The target is a sulfurtransferase from Pseudomonadota, possibly a single domain of the full protein. The site, bound in the models by a nanobody, spans helices, strands and loops and mixes hydrophobic with charged side chains. All structures and binding outcomes here are computer predictions, not measurements.

Target sequence: MTGCAKNEGWFQPLVPVPGVTPVGEAEMLHALNDPDAMVVDMRSMPEFLAATIPTAVNIPFTEVALRMNDLGCDKAADGKWNCTKAKKLYAFCNGPVCPQSPIAIRAITRDGFPANKIFYYRGGMLDWMALGLTTQPGEF

Starting nanobody: QVQLQESGGGLVQAGGSLRLSCAASGNSFLLNRMGWYRQAPGKEREFVAAIYRSGITFYADSVKGRFTISRDNAKNTVYLQMNSLKPEDTAVYYCASRGGKYWGQGTQVTVSS

A model of the two together, with the target as the first chain:
């Protein structure tokens, strides 16, 4: 779990789960103003609070599978997730060696989130900042 | 698009309590995260509390232990129970969604000493 803040991790695959769409900054910029898109910063809360992508909400990767109702899913009486109303999820962490969003993506797709609604911004905060794009302090 | 309507503000003496309500309507996807911000005269708007549909809550340090945020997902209504109020809590309180991108008109809270 330490690869995100240090360049000690493994390069993550472009497509963590079949059906997930890899995206770059152009798609992320579009998502900022799309009412059917949720931009989720899957890093730690301190990292999010210090600087994040505008409009992002913070759901740390360790919490996301427990918080799928925050992604637009409903928990059925049998305890399984119903994600038929889920909309587009744009997921990111620090960059290509950061396993946090891929781990979360694999966990939520295993639990019923539709892979074709997931957009993986592999470039993450590293790419966003290197391109000089606007960041903001995170807001809960 | 969302619509947010605050209520429950008023004048209260220090040490007292108030309960604010925020009735929300519109795109439910945008209401997954809701919260309260406040703005005192001459100051920037500041975060007070937030609650997610999952029930996870966050509080500003200045209100922890005194304020409690809750929500009724069936009614799309968010509440802020404010106890042990201090004059420095005097502000216009705004209901907000999606990290403050959508705001209500605000409700005045005035705490007299």
């Amino acid at each position: 779990m330490t690869g995100c803040a240090k360049n000690e991790g493994w390069f993550q695959p472009l497509v963590p789960v079949p059906g997930v769409t890899p995206v770059g900054e152009a798609e992320m910029l579009h998502a900022l103003n799309d009412p059917d898109a949720m931009v989720v910063d899957m890093r730690s809360m301190p990292e999010f609070l210090a600087a994040t992508i505008p409009t992002a909400v913070n759901i740390p990767f360790t919490e996301v599978a427990l918080r799928m109702n925050d992604l637009g899913c409903d928990k059925a009486a049998d305890g399984k997730w119903n994600c038929t109303k889920a909309k587009k999820l744009y997921a990111f962490c620090n960059g290509p060696v950061c396993p946090q969003s891929p781990i979360a993506i694999r966990a939520i797709t295993r639990d019923g989130f539709p892979a074709n609604k997931i957009f993986y911004y592999r470039g993450g905060m590293l790419d966003w900042m290197a391109l000089g794009l606007t960041t903001q302090p995170g807001e809960f | 698009q969302v619509q947010l309507q605050e209520s429950g503000g008023g004048l209260v003496q220090a040490g007292g309590s108030l309960r604010l309500s925020c009735a929300a309507s519109g795109n439910s996807f945008l209401l997954n995260r809701m919260g309260w911000y406040r703005q005192a005269p001459g100051k920037e708007r500041e975060f007070v509390a937030a609650i997610y549909r999952s029930g996870i809550t966050f509080y500003a340090d200045s209100v922890k232990g005194r304020f409690t945020i809750s929500r009724d997902n069936a009614k799309n209504t968010v509440y802020l129970q404010m106890n042990s109020l201090k004059p420095e809590d005097t502000a216009v309180y705004y209901c907000a969604s999606r990290g403050g991108k959508y705001w209500g008109q605000g409700t005045q809270v005035t705490v007299s000493s």

Numbering runs sequentially along each chain, without an antibody scheme. Every substitution is in the nanobody, and each trial is compared with the reference, the best design so far.

## Trial 1

F29Y with G99H is predicted to be very harmful, leaving no reliable pose. In CDR1, Phe29 rests against target Asp36, Ala37, Met38 and Lys87, while Gly99 in CDR3 grazes target Glu139 and Phe140. Tyrosine adds a hydroxyl and histidine a whole ring, so either may crowd the interface.

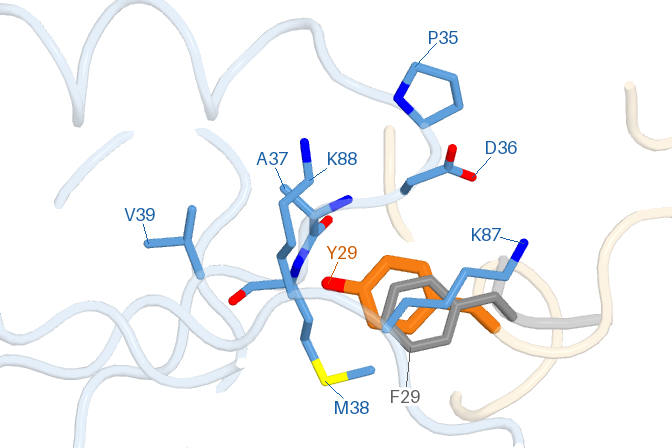
F29Y overlaid on the reference pose near target Met38 and Lys87, with the old side chain gray, the new one orange and target residues blue. These views use one predicted model apiece and draw its polar contacts as dashes; the discussion ignores those that don't recur across predictions.

## Trial 2

Pairing N27Q with S54G is predicted to diminish binding, and docking becomes uncertain. Asn27 in CDR1 only brushes the target, but Ser54 in CDR2 hydrogen-bonds to target Asp70 through both backbone and side chain. Glycine lacks the hydroxyl, which plausibly explains the loss.

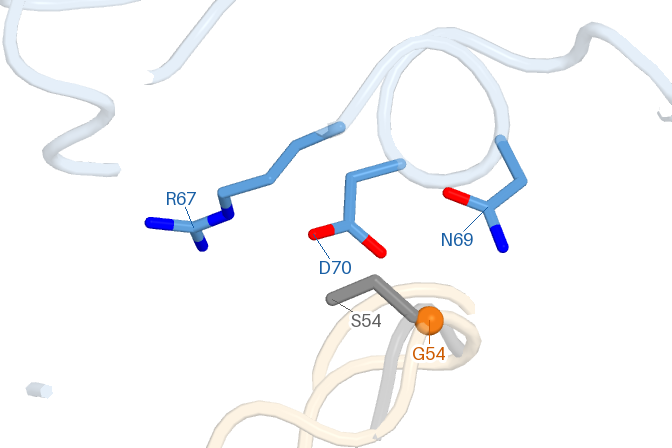
S54G overlaid near target Arg67, Asn69 and Asp70.

## Trial 3

R53W and K101G together are predicted to be helpful and enter the reference. Trp53 keeps arginine's backbone hydrogen bond to target Asp70, while Gly101 gives up lysine's bond to the backbone of target Leu32. Binder Asn27 gains a bond to the backbone of target Pro35, and binder Arg98 loses one to target Ala37. These exchanges do not clearly explain the gain.

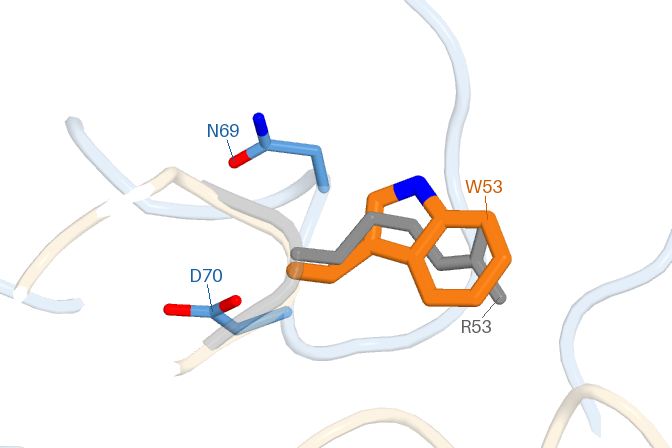
R53W beside target Asn69 and Asp70.

## Trial 4

T57A plus F58R is predicted to diminish binding sharply, with no dependable pose. Both lie in CDR2, where Thr57 makes no lasting contact but Phe58 sits against target Met45 and Phe140. Putting a charge on that greasy patch is the likelier problem.

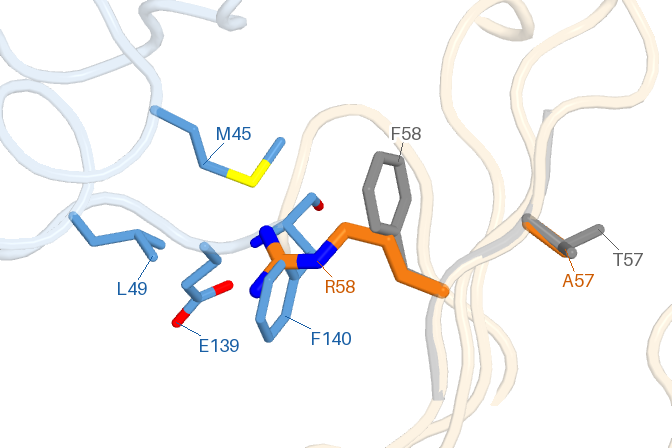
F58R and T57A overlaid near target Met45 and Phe140.

## Trial 5

Combining M34I with F58R is predicted to be very harmful, and placement is again uncertain. Met34 in CDR1 has no stable target contact. Arg58 recurs with a different partner, strengthening the inference that target Met45 and Phe140 prefer the original ring.

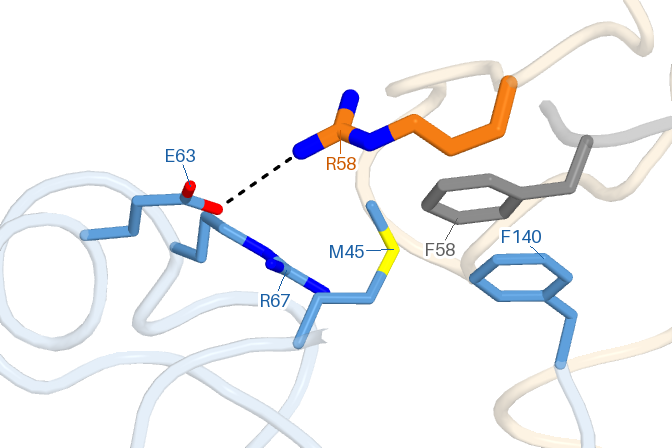
F58R with target Met45, Arg67 and Phe140.

## Trial 6

F29Y with R98Q is predicted to diminish binding greatly, and no convincing complex forms. In this reference, Arg98 in CDR3 makes a salt bridge with target Glu139, which neutral glutamine cannot reproduce. Tyrosine also brings a hydroxyl to Phe29's contact with target Met38, so blame could fall on either.

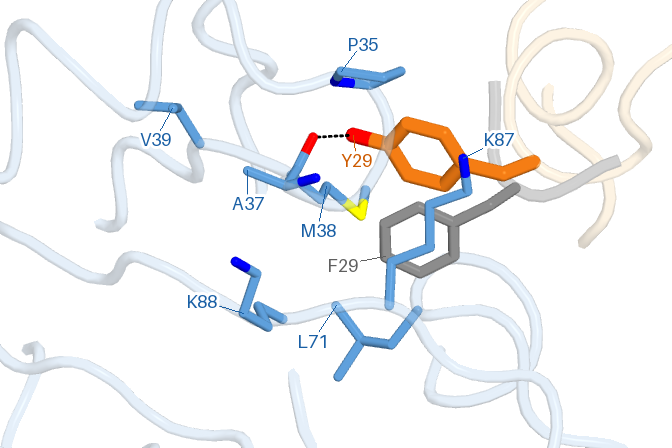
F29Y among target Ala37, Met38 and Lys87.

## Trial 7

The pair N32L and F58T is predicted to be very harmful, yielding no trustworthy pose. Asn32 in CDR1 touches target Met38 and hydrogen-bonds to the backbone of target Asp70. Leucine has no polar side-chain group to offer, and threonine is probably too small to cover Phe58's patch.

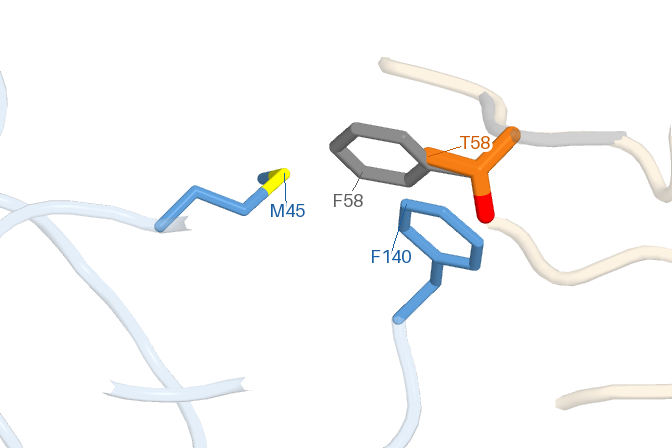
F58T overlaid near target Met45 and Phe140.

## Trial 8

Together, I56T and R98Y are predicted to diminish binding steeply, leaving the pose unresolved. Ile56 in CDR2 leans on target Arg67, and threonine offers less nonpolar surface. Tyrosine, like glutamine, lacks the charge for Arg98's bridge to target Glu139.

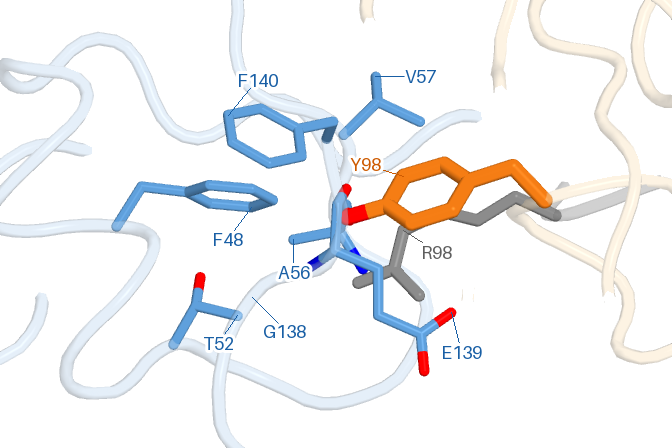
R98Y overlaid near target Val57, Glu139 and Phe140.

## Trial 9

F29H alongside I56P is predicted to be highly harmful, with no settled binding mode. Histidine is more polar than Phe29 and may suit target Ala37 and Met38 less well. Proline removes the isoleucine that meets target Arg67 and could distort CDR2.

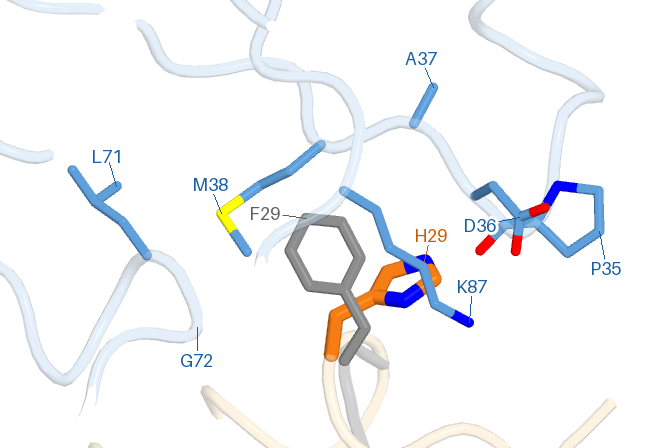
F29H overlaid near target Ala37, Met38 and Lys87.

## Trial 10

N32L with Y52F is predicted to diminish binding severely, and the pose is unreliable. Tyr52 in CDR2 lies against target Asp70 and Phe140, and phenylalanine keeps its ring. Losing Asn32's hydrogen bond may matter more, although the missing hydroxyl cannot be excluded.

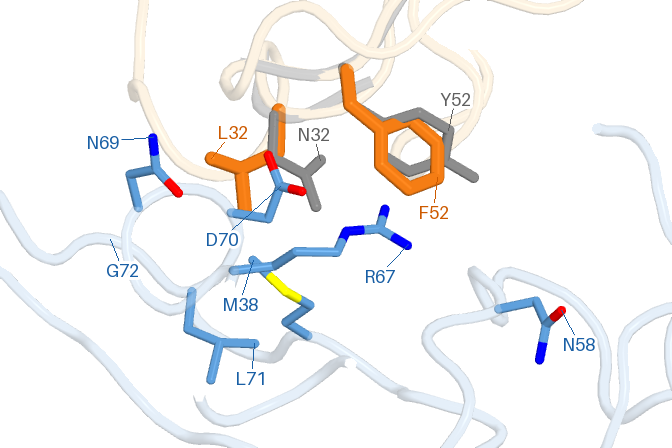
Y52F and N32L overlaid near target Met38, Asn58 and Asp70.

## Trial 11

L30S and M34I, both in CDR1, are predicted to boost binding greatly and join the reference. Ser30 abandons leucine's contact with target Pro35, and Ile34, like methionine, makes no lasting contact. Binder Phe29 shifts from target Asp36 and Ala37 toward Leu71 and Ala86. Binder Asn32 now nestles against target Asp70, while binder Asn27 loses its bond to target Pro35.

The benefit therefore looks indirect, perhaps a reseating of CDR1, and neither substitution can take sole credit. Ile34's presence here also points to F58R as the trouble in trial 5.

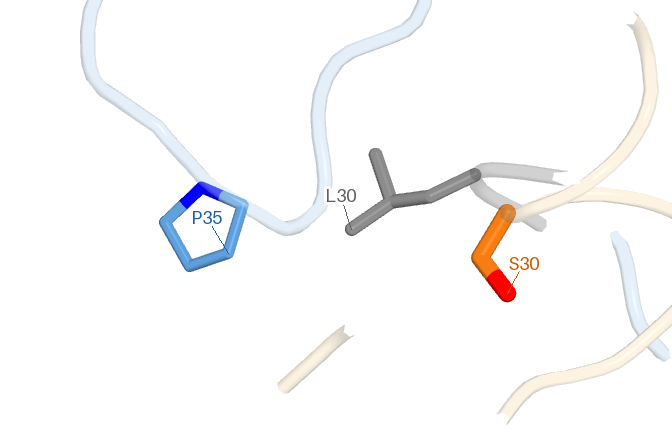
L30S beside target Pro35.

## Trial 12

S28E plus F58N is predicted to be very harmful, giving no credible pose. Ser28 in CDR1 skims a target surface that includes Asp74 and Lys85, so glutamate could meet either repulsion or attraction. Asparagine more clearly mismatches the hydrophobic patch under Phe58.

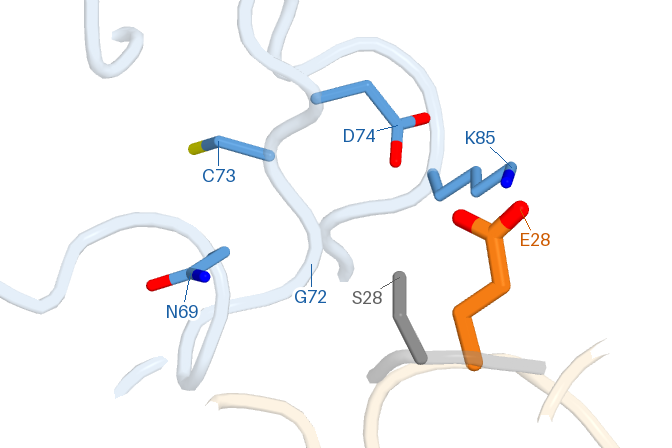
S28E overlaid near target Gly72, Asp74 and Lys85.

## Trial 13

F58L with Y102I is predicted to diminish binding heavily, and docking is uncertain. Both replace rings with branched side chains: Phe58 against target Met45 and Phe140, and CDR3's Tyr102 against target Pro35. Hydrophobicity alone may be insufficient at one or both spots.

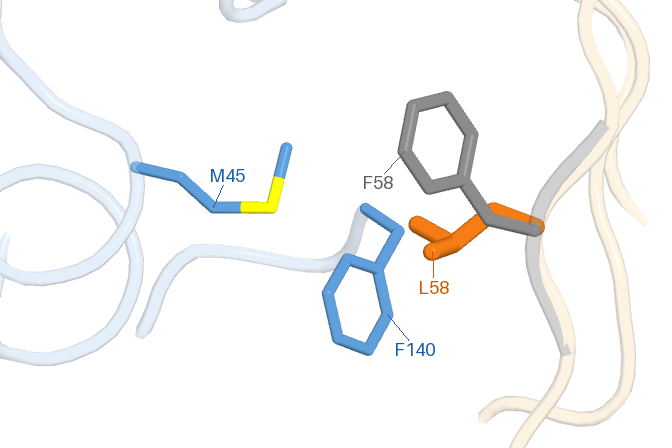
F58L overlaid near target Met45 and Phe140.

## Trial 14

S28Y and I56L are predicted to be very harmful as a pair. Tyr28 improves on serine's glancing contact, touching target Gly72 and Lys85 and hydrogen-bonding to the Gly72 backbone. Binder Asn27 and Phe29 also gain contacts. However, Leu56 hardly reaches target Arg67, binder Tyr52 loses a bond to the backbone of target Asn58, and binder Arg98 leaves target Met38. The losses apparently outweigh the gains.

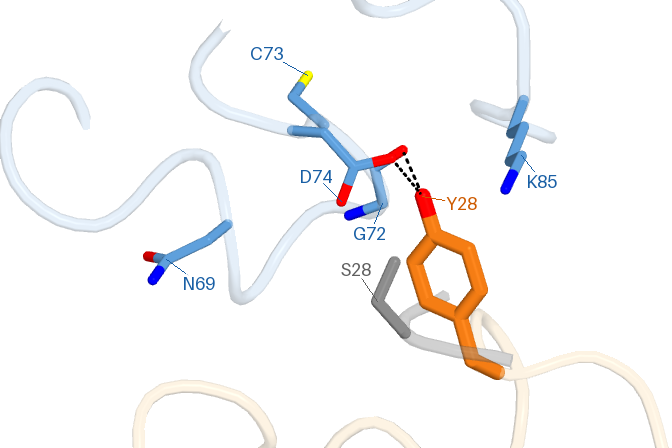
S28Y near target Gly72 and Lys85.

## Trial 15

Pairing I56G with G99D is predicted to diminish binding drastically, without a reliable pose. Glycine removes the side chain that meets target Arg67. Gly99 now shares a backbone-to-backbone hydrogen bond with target Thr55, a close approach that aspartate may obstruct.

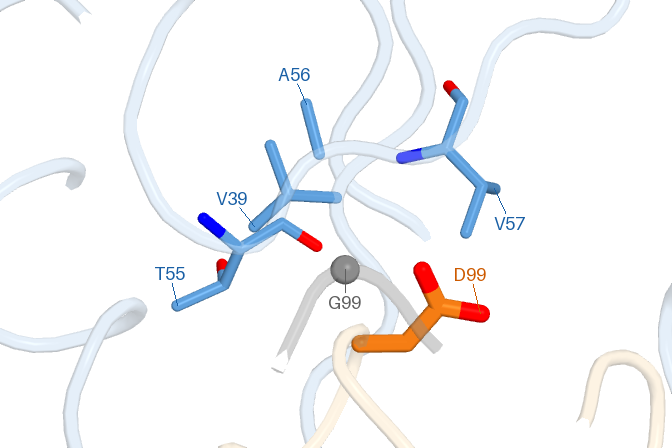
G99D overlaid near target Thr55, Ala56 and Val57.

## Trial 16

Y52R with S54D is predicted to be strongly harmful, leaving placement in doubt. Tyr52 now contacts target Val57 and Asp70 and bonds to the Asn58 backbone, a fit arginine may not reproduce. Aspartate replaces Ser54's hydrogen-bond donor with a negative charge that probably repels target Asp70.

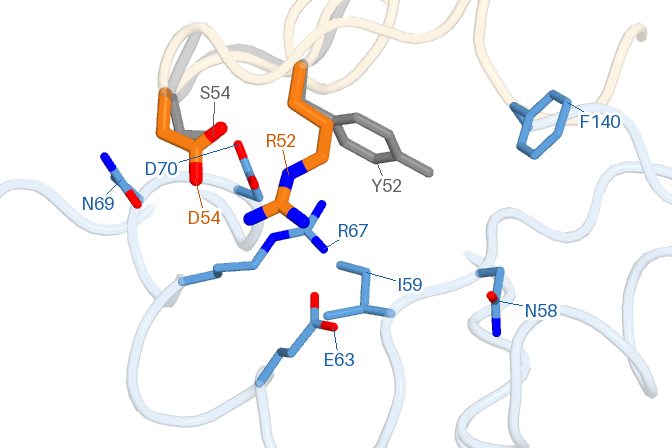
Y52R and S54D overlaid near target Asn58, Arg67 and Asp70.

## Trial 17

The combination of S28N and N32E is predicted to diminish binding greatly, with no dependable complex. Ser28 makes only light contact, whereas Asn32 fits against target Met38 and Asp70. Glutamate, like leucine, lacks the amide that can donate a hydrogen bond, and it adds a like charge near target Asp70.

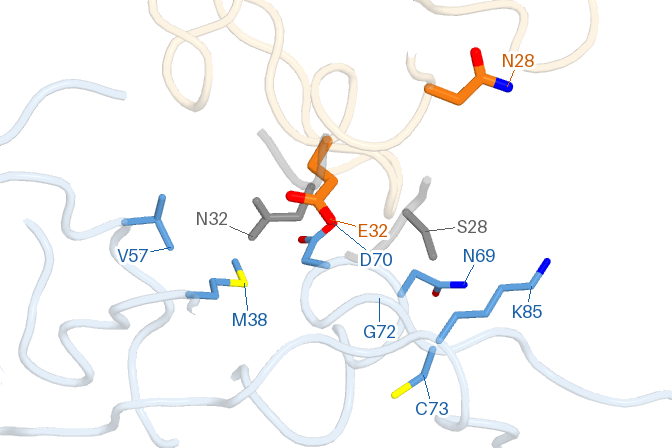
N32E and S28N with target Met38, Asp70 and Gly72.

## Trial 18

S28Y with F29L is predicted to be very harmful. Tyr28 again reaches target Gly72 and Lys85. Leu29 touches target Asp36, Ala37, Met38 and Lys87, giving up phenylalanine's contacts with Leu71, Gly72, Ala86 and Lys88. Binder Tyr52 gains target Phe140, but binder Arg33 and Phe47 lose contacts with target Glu139, and Arg33 also leaves target Val57. The smaller Leu29 may let the nanobody slip, though Tyr28, shared with trial 14, could also be responsible.

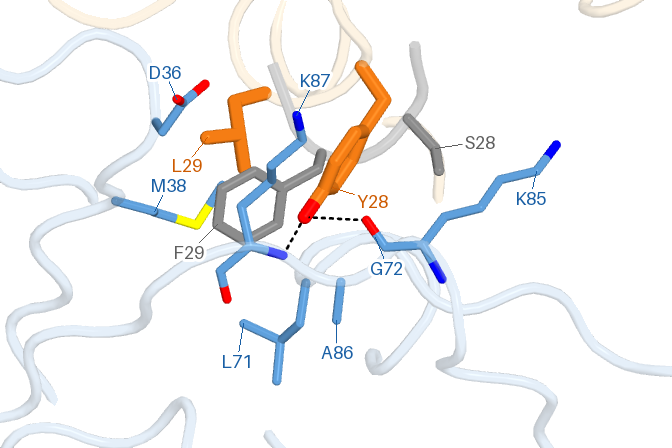
F29L and S28Y near target Met38, Gly72 and Lys87.

## What the predictions favor

The best design comes from trial 11 and carries L30S, M34I, R53W and K101G. Its modelled interface is confident, and it is predicted to bind far better than the start.

Final nanobody: QVQLQESGGGLVQAGGSLRLSCAASGNSFSLNRIGWYRQAPGKEREFVAAIYWSGITFYADSVKGRFTISRDNAKNTVYLQMNSLKPEDTAVYYCASRGGGYWGQGTQVTVSS

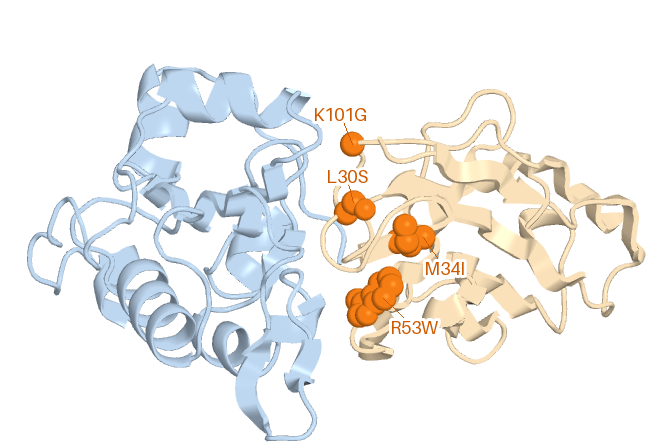
The final complex, with the target pale blue, the nanobody pale orange and side chains that differ from the start as orange spheres.

Because substitutions come in pairs, individual preferences are inferences. The predictions favor two phenylalanine anchors: binder Phe29 among target Met38, Leu71, Ala86 and Lys87, and binder Phe58 on target Met45 and Phe140. Around target Asp70, they favor neutral hydrogen-bond donors at binder positions 32 and 54, with Tyr52 alongside and Ile56 against target Arg67.

In CDR3, they favor Arg98, which finally bonds to the backbone of target Ala37, Gly99 close to target Thr55, and Tyr102 on target Pro35. Binder Arg33, Tyr37 and Phe47 engage target Glu139 and Phe140 but are never varied.

Avoid shrinking the anchors or making them polar, placing acids near target Asp70, and enlarging binder positions 28 or 99. The predicted gains come instead from side chains that do little direct gripping.